The target is methylthioribulose-1-phosphate dehydratase from Bacillus cereus.

Target sequence: MKQLFRQWYDLSEIKKELTTRNWFPATSGNISIKVSHEPLTFLITASGKDKTKTTPDDFLLVDHLGVPVLETELRPSAETILHTHIYNNTNAGCVLHVHTTDNNVITNLYSDAVTLQNQEIIKALDIWEEGATINIPIIENHAHIPTLGENFRKHIQGDSGAVLIRNHGITVWGRDSFDAKKRLEAYEFLFQFHIKLLSIQGGVSNGANSYS

Starting nanobody, numbered sequentially along the chain: QVQLVESGGALVQPGGSLRLSCAASGFTSDTFNMRWYRQAPGKEREWVAAIFPDVDFTTYEDSVKGRFTISRDDARNTVYLQMNSLKPEDTAVYYCAAVEFYEDSSRGITGGPIHWGQGTQVTVSS

Predicted starting complex, target first:
Amino acid sequence: MKQLFRQWYDLSEIKKELTTRNWFPATSGNISIKVSHEPLTFLITASGKDKTKTTPDDFLLVDHLGVPVLETELRPSAETILHTHIYNNTNAGCVLHVHTTDNNVITNLYSDAVTLQNQEIIKALDIWEEGATINIPIIENHAHIPTLGENFRKHIQGDSGAVLIRNHGITVWGRDSFDAKKRLEAYEFLFQFHIKLLSIQGGVSNGANSYS
Amino acid sequence: QVQLVESGGALVQPGGSLRLSCAASGFTSDTFNMRWYRQAPGKEREWVAAIFPDVDFTTYEDSVKGRFTISRDDARNTVYLQMNSLKPEDTAVYYCAAVEFYEDSSRGITGGPIHWGQGTQVTVSS
């Protein structure tokens, strides 16, 4: 029982921090934290709640099918199936899904994946070699959530990871809440750097390359 | 048998203070999320404050932040709501509520129904 209330507090603190960063624009996004492993039970954001407020109804406790374990009029996030796929197929402890301008722009630059490399912050993703390269899959968005969920499931690999959804956002998972947030921060830094670098190179190429 | 008994409601002038108490019996408060709600005449019941066990975590509805404080006394199995700088808009019946959680070997973490007290009337005259 200690783990339930600690995980509830930790998820609430993550929600506050991500809201401060404007990573839940227009009430978007959903986050969850595992409370019990076998049987699986986890807390997930309730549908339609204002993330700028902290209330006891911000999260629902759900089972391995994403079904609330208490009688309630509240509904879990419409995208709960992505979280259940991660928890049912990994030992992940926390799943964070956010919408940022940077992660959306990245999904418009590439078809199947974005490759990022040679940045110190990649070490936050547990990749320690010099000149390290990471590859983040990009899947198509679908209004039909079960279809999105099945396409997402194909890219779940390991107890930590990330998947971009075209013109939608990113879903990141980690071993616990600290790991998931650290990874999310690293990905968003890498996307912003990459976009800024492309913008400078495009501007420099146009100005500097008058005849070649 | 789970019981919640509120007390401390009274008639007060604007700017005054009250302390509400919620005595719990039939369970221990360290497995419950304890909450205060209020219902003004002709309005829906609204959440006011909540306190979580074990993690020193309290939350408040925006209109009461900085004026109301929820606290607990585990030895007496009692939750309090200290209400300061009271306004006529705070006039309502105040209800204590409790949500119990427990471990279930077949379903993980689950819980029982929400338990309600009978309420205590707070009236702030203008």
């Amino acid at each position: 029982m200690k783990q339930l209330f600690r995980q509830w507090y930790d998820l609430s603190e993550i929600k506050k921090e991500l809201t401060t960063r404007n990573w839940f624009p227009a009430t978007s996004g959903n986050i969850s934290i595992k409370v019990s492993h076998e049987p699986l039970t986890f807390l997930i954001t309730a549908s339609g709640k204002d993330k700028t407020k902290t209330t006891p109804d911000d999260f629902l406790l759900v089972d391995h099918l994403g079904v609330p374990v208490l009688e309630t009029e509240l509904r879990p996030s419409a995208e709960t199936i992505l979280h259940t796929h991660i928890y049912n197929n990994t030992n992940a402890g926390c799943v964070l899904h956010v919408h940022t301008t940077d992660n959306n722009v990245i999904t418009n630059l590439y078809s199947d994946a974005v490759t990022l490399q040679n940045q110190e912050i990649i070490k936050a993703l547990d990749i320690w070699e010099e000149g390290a390269t990471i590859n983040i899959p990009i899947i198509e968005n679908h209004a039909h959530i079960p279809t999105l969920g099945e396409n997402f499931r194909k890219h779940i690999q390991g107890d930590s990871g990330a998947v971009l959804i075209r013109n939608h956002g990113i879903t990141v998972w980690g071993r616990d809440s600290f790991d998931a947030k650290k990874r999310l921060e690293a990905y968003e830094f890498l996307f912003q750097f990459h976009i800024k670098l492309l913008s400078i190179q495009g501007g420099v190429s146009n100005g500097a390359n008058s005849y070649s | 048998q789970v019981q919640l008994v509120e007390s401390g409601g009274a008639l007060v002038q604007p700017g005054g203070s009250l302390r509400l108490s919620c005595a719990a019996s039939g369970f221990t408060s360290d497995t419950f999320n304890m909450r205060w709600y209020r219902q003004a005449p002709g309005k829906e019941r609204e959440w006011v404050a909540a306190i979580f066990p074990d993690v020193d975590f309290t939350t408040y509805e925006d209109s009461v932040k900085g004026r109301f404080t929820i606290s607990r006394d585990d030895a007496r199995n009692t939750v309090y709501l200290q209400m300061n700088s009271l306004k006529p808009e705070d006039t309502a019946v105040y209800y204590c509520a409790a949500v119990e959680f427990y471990e279930d070997s077949s379903r993980g973490i689950t819980g029982g129904p929400i338990h309600w007290g009978q309420g205590t009337q707070v009236t702030v005259s203008s």

All structures and binding outcomes here are computed, not measured.

Trial 1 is R107G in CDR3, where the arginine only grazes target P39 and T41. The variant ranks lower, so the starting design remains the parent sequence. Glycine brushes target S36 and P39, and despite a few gains elsewhere, binder F101 loses target W8 and L61. A more flexible loop may seat that phenylalanine less well.

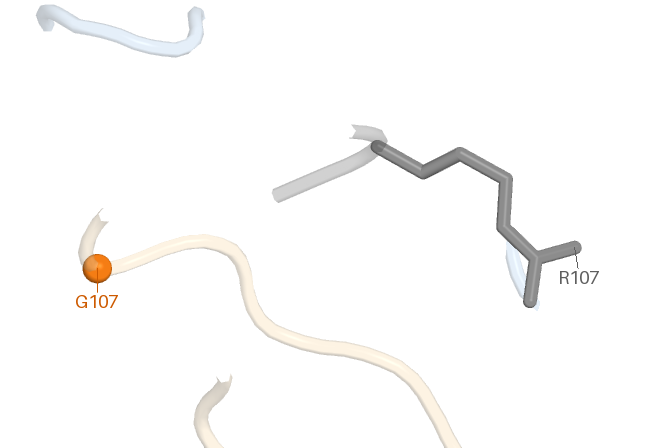
R107G with the old binder overlaid on the new pose (old side chain gray, new orange); target residues, blue in close-ups, are too distant to appear. Dashes in these pictures mark polar contacts in a single prediction; a bond that most other predictions lack is treated as absent in the text.

Trial 2, G111Y, replaces a CDR3 glycine lying lightly against target V69 and L70. Predicted binding is greatly reduced. No reliable pose emerges, so a lack of room for the ring is only an inference.

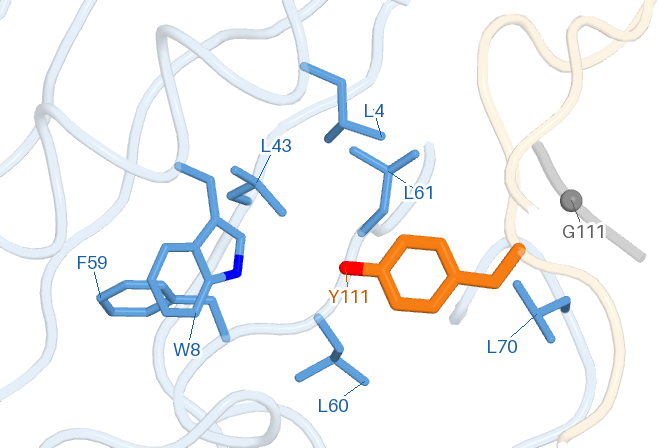
G111Y with target residues including L4, W8, L61 and L70.

Trial 3 makes V55G in CDR2, removing a side chain that rests on target R6. This is predicted to destabilize the complex severely, and the binder cannot be placed with confidence. Valine probably supplies both packing and backbone restraint that glycine lacks.

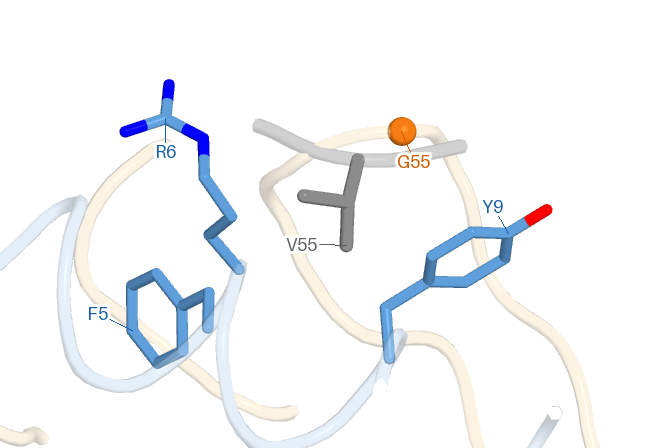
V55G with target F5, R6 and Y9.

Trial 4 is T110G, at a CDR3 threonine that hydrogen-bonds to the backbone of target V69. It ranks far lower and yields no dependable pose. Losing the whole side chain while loosening the loop is a plausible cause.

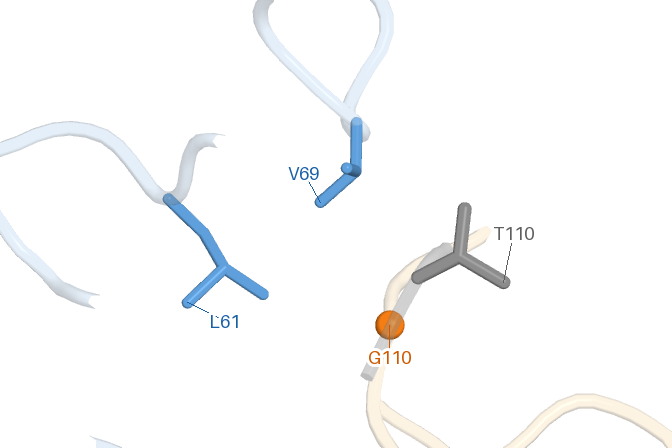
T110G with target L61 and V69.

Trial 5, T110F, exchanges the same hydrogen-bonding threonine for an aromatic residue. The replacement is expected to reduce affinity sharply. The pose is again uncertain, though the rigid ring may simply be too large for this spot.

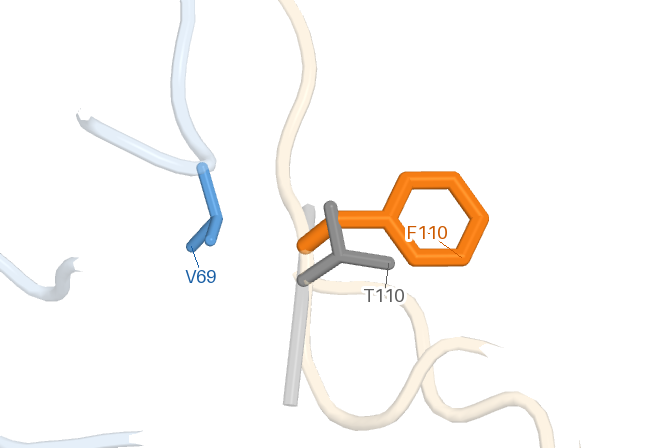
T110F beside target V69.

Trial 6 is N33Q+G108Q. Binder N33, in CDR1, skims target P56, while G108, in CDR3, has marginal contact with target S36, P39 and T41. Predicted binding is improved, and both replacements enter the parent sequence. Q108 packs against target P39 and hydrogen-bonds to T41, whereas Q33 only grazes target W8 and P56. A long polar side chain at 108 seems to reach surface that glycine cannot, but neither replacement is tested alone, so the credit belongs to the pair.

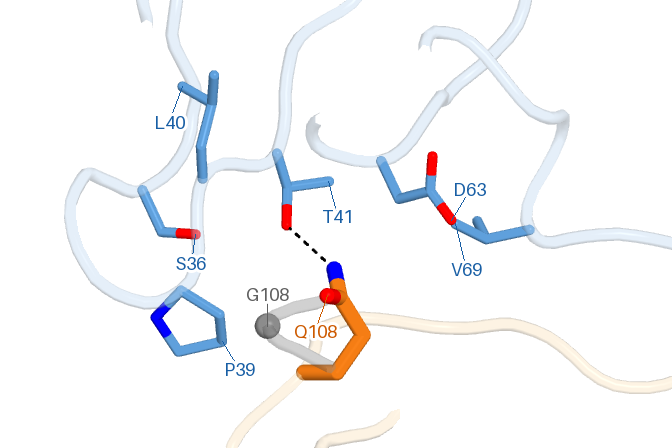
G108Q with target residues including P39, T41 and V69.

Trial 7 tries G111Y on this new parent sequence, where the glycine still sits at the edge of target V69 and L70. It ranks far lower. Tyrosine does pack against target L61 and L70, but over in CDR2, binder F52, V55 and F57 lose target F5, R6 and S12, respectively. Making room for the ring apparently shifts the binder at the expense of another patch.

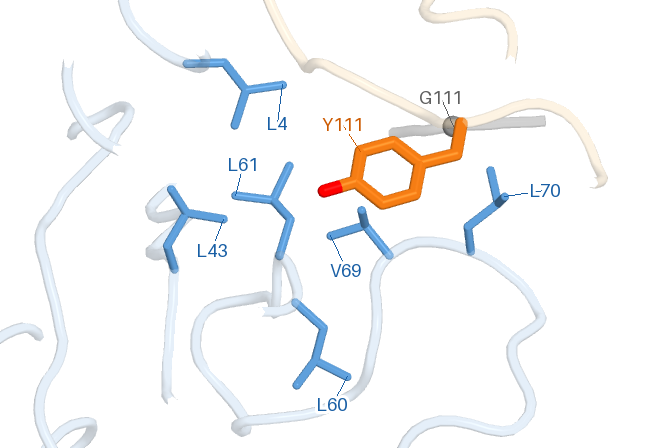
G111Y with target residues including L61, V69 and L70.

Trial 8 returns to R107G, with the arginine now only brushing target P39. The variant ranks slightly higher and becomes the parent sequence. Glycine makes the same faint contact, so the contacts do not explain the gain. The contrast with trial 1 suggests that context matters: perhaps neighboring Q108 now holds the loop well enough to tolerate a glycine.

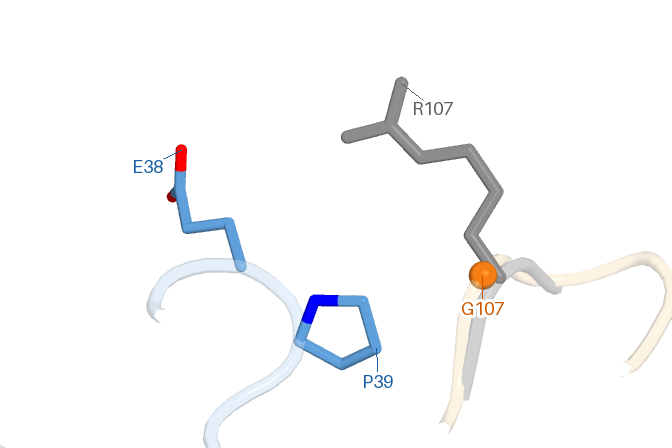
R107G with target E38 and P39.

Trial 9 is F32Y, at a CDR1 position with no persistent target contact. Predicted binding is essentially unchanged, and F32 stays. Although binder Q108 picks up target V69, the tyrosine finds no steady partner, which probably explains why its hydroxyl adds little.

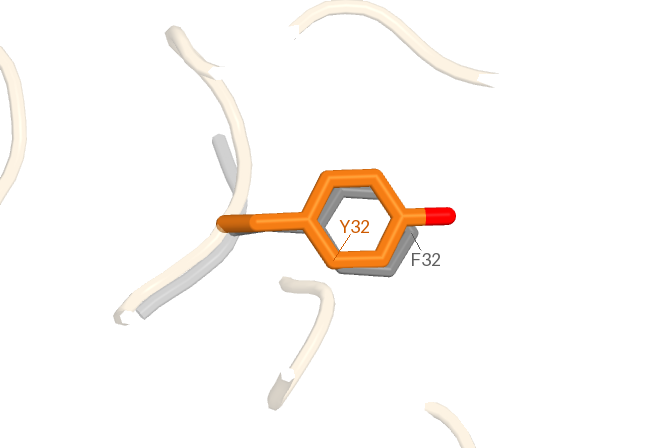
F32Y, with no target residue near enough to draw.

Trial 10, T110L, removes the hydroxyl that bonds to the backbone of target V69. The variant ranks about level with the parent sequence and is not kept. Leucine packs against V69 instead, and binder G111 forms a backbone-to-backbone hydrogen bond with that same target residue. The threonine's bond thus looks replaceable. Given the glycine and phenylalanine results, moderate size may matter more, although those trials use an earlier parent sequence.

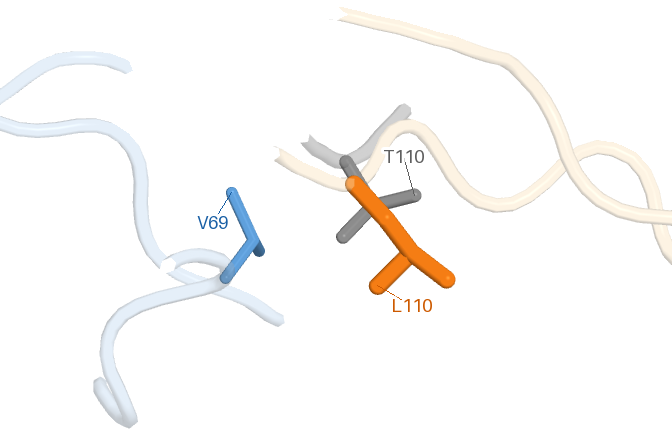
T110L beside target V69.

Trial 11 combines V55I+Q108I. Binder V55 now rests on target F5 and R6, and Q108 contacts target P39 while hydrogen-bonding to T41. The pair is expected to reduce affinity and is dropped. I55 keeps only F5, I108 keeps only P39, and binder F57 loses target S12 and T54. From this trial alone, either replacement could be responsible.

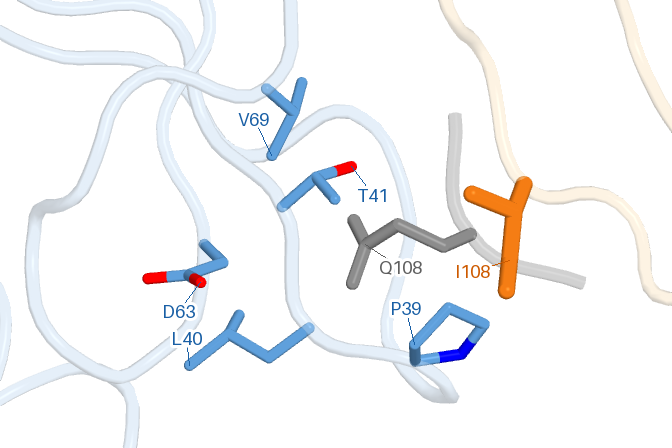
Q108I with target residues including P39, T41 and V69.

Trial 12 makes Q108L alone, again replacing the glutamine that engages target P39 and T41. Predicted binding hardly moves, and the parent sequence keeps Q108. Leucine lies against both target residues, suggesting that nonpolar contact can stand in for the hydrogen bond.

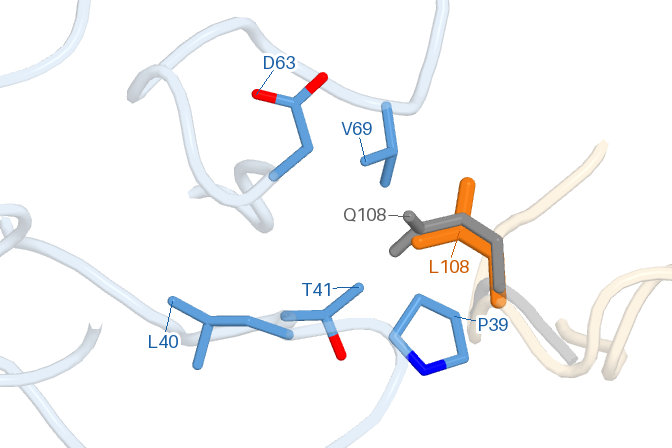
Q108L with target residues including P39, L40 and T41.

Trial 13 isolates V55I, at the valine touching target F5 and R6. It is predicted to destabilize the complex. As in trial 11, isoleucine holds F5 but loses R6, and binder F57 comes away from target S12 and T54. The extra methylene may disturb how CDR2 sits, which could also account for the paired result. With glycine disfavored too, this position appears to have a narrow size preference.

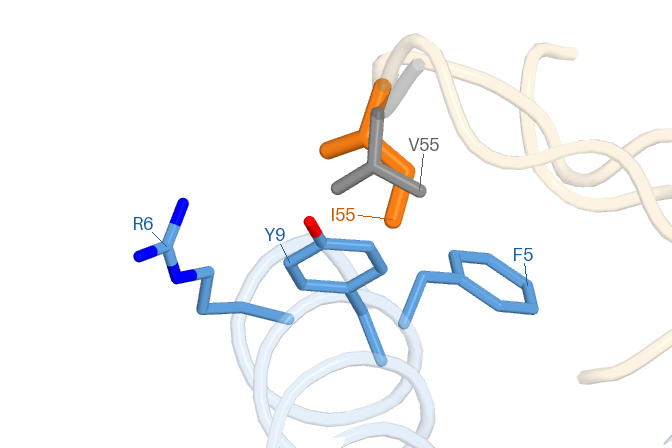
V55I with target F5, R6 and Y9.

Trial 14 is V99R, at a CDR3 valine that scarcely reaches target L70. The replacement is expected to enhance affinity slightly and joins the parent sequence. Arginine lies against target L70 and hydrogen-bonds to the backbone of E71, so its reach and donor groups seem more relevant than charge pairing. Meanwhile, binder F101 loses target L70, and the bond to target V69 passes from binder T110 to G111. These trades may be why the gain is small.

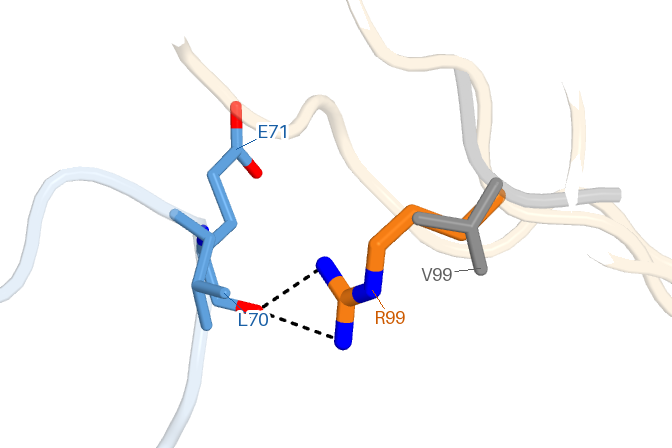
V99R with target L70 and E71.

Trial 15, R99E+G111I, changes both the arginine contacting target L70 and E71 and the glycine whose backbone bonds to target V69. Predicted binding is greatly reduced, with no trustworthy pose, and the pair is discarded. Glutamate's side chain cannot donate arginine's hydrogen bond and might repel target E71, while isoleucine may crowd position 111 as tyrosine seems to. Their effects cannot be separated here.

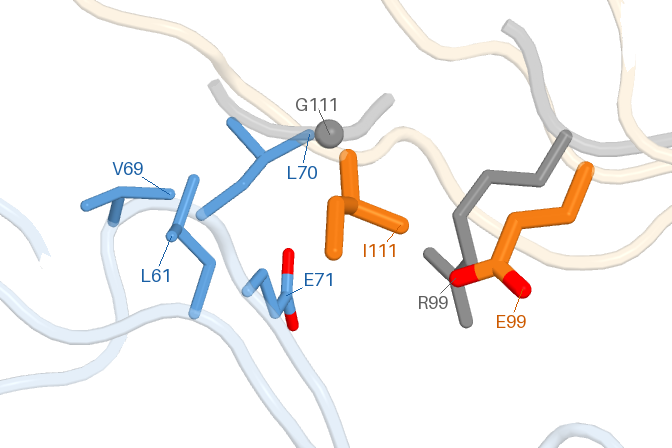
R99E+G111I with target L61, V69, L70 and E71.

The best design overall carries N33Q+V99R+R107G+G108Q, ranks far higher than the start and has a confidently predicted interface: QVQLVESGGALVQPGGSLRLSCAASGFTSDTFQMRWYRQAPGKEREWVAAIFPDVDFTTYEDSVKGRFTISRDDARNTVYLQMNSLKPEDTAVYYCAAREFYEDSSGQITGGPIHWGQGTQVTVSS

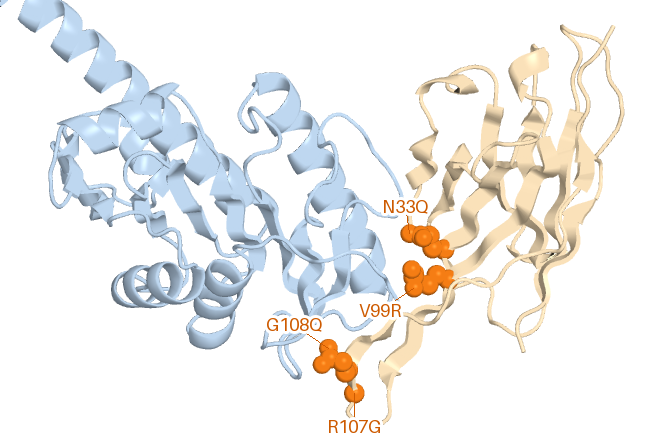
The final complex, with the target pale blue, the binder pale orange and side chains that differ from the start as orange spheres.

For this target, the predictions favor a binder that covers the N-terminal helix with aromatic side chains. Binder F52, F57 and F101 together contact target L4, F5, W8, Y9 and S12, with binder I109 on target M1 and L61. Alongside, binder W47 and A50 meet target P56, while binder R35 and D62 form salt bridges with target D57 and K53, respectively. These positions are never varied, so their importance is inferred from the modelled contacts.

Among the tested positions, the predictions favor valine at 55, a medium-sized threonine or leucine at 110, and glycine at 111, where the binder's backbone meets target V69. Glutamine or leucine at 108 can engage target P39 and T41, and arginine at 99 helps slightly, probably by reaching target L70 and the E71 backbone. Glycine at 107 is mildly favored only once N33Q+G108Q is present. The choices to avoid are glycine or isoleucine at 55, glycine or phenylalanine at 110, and a bulky side chain at 111.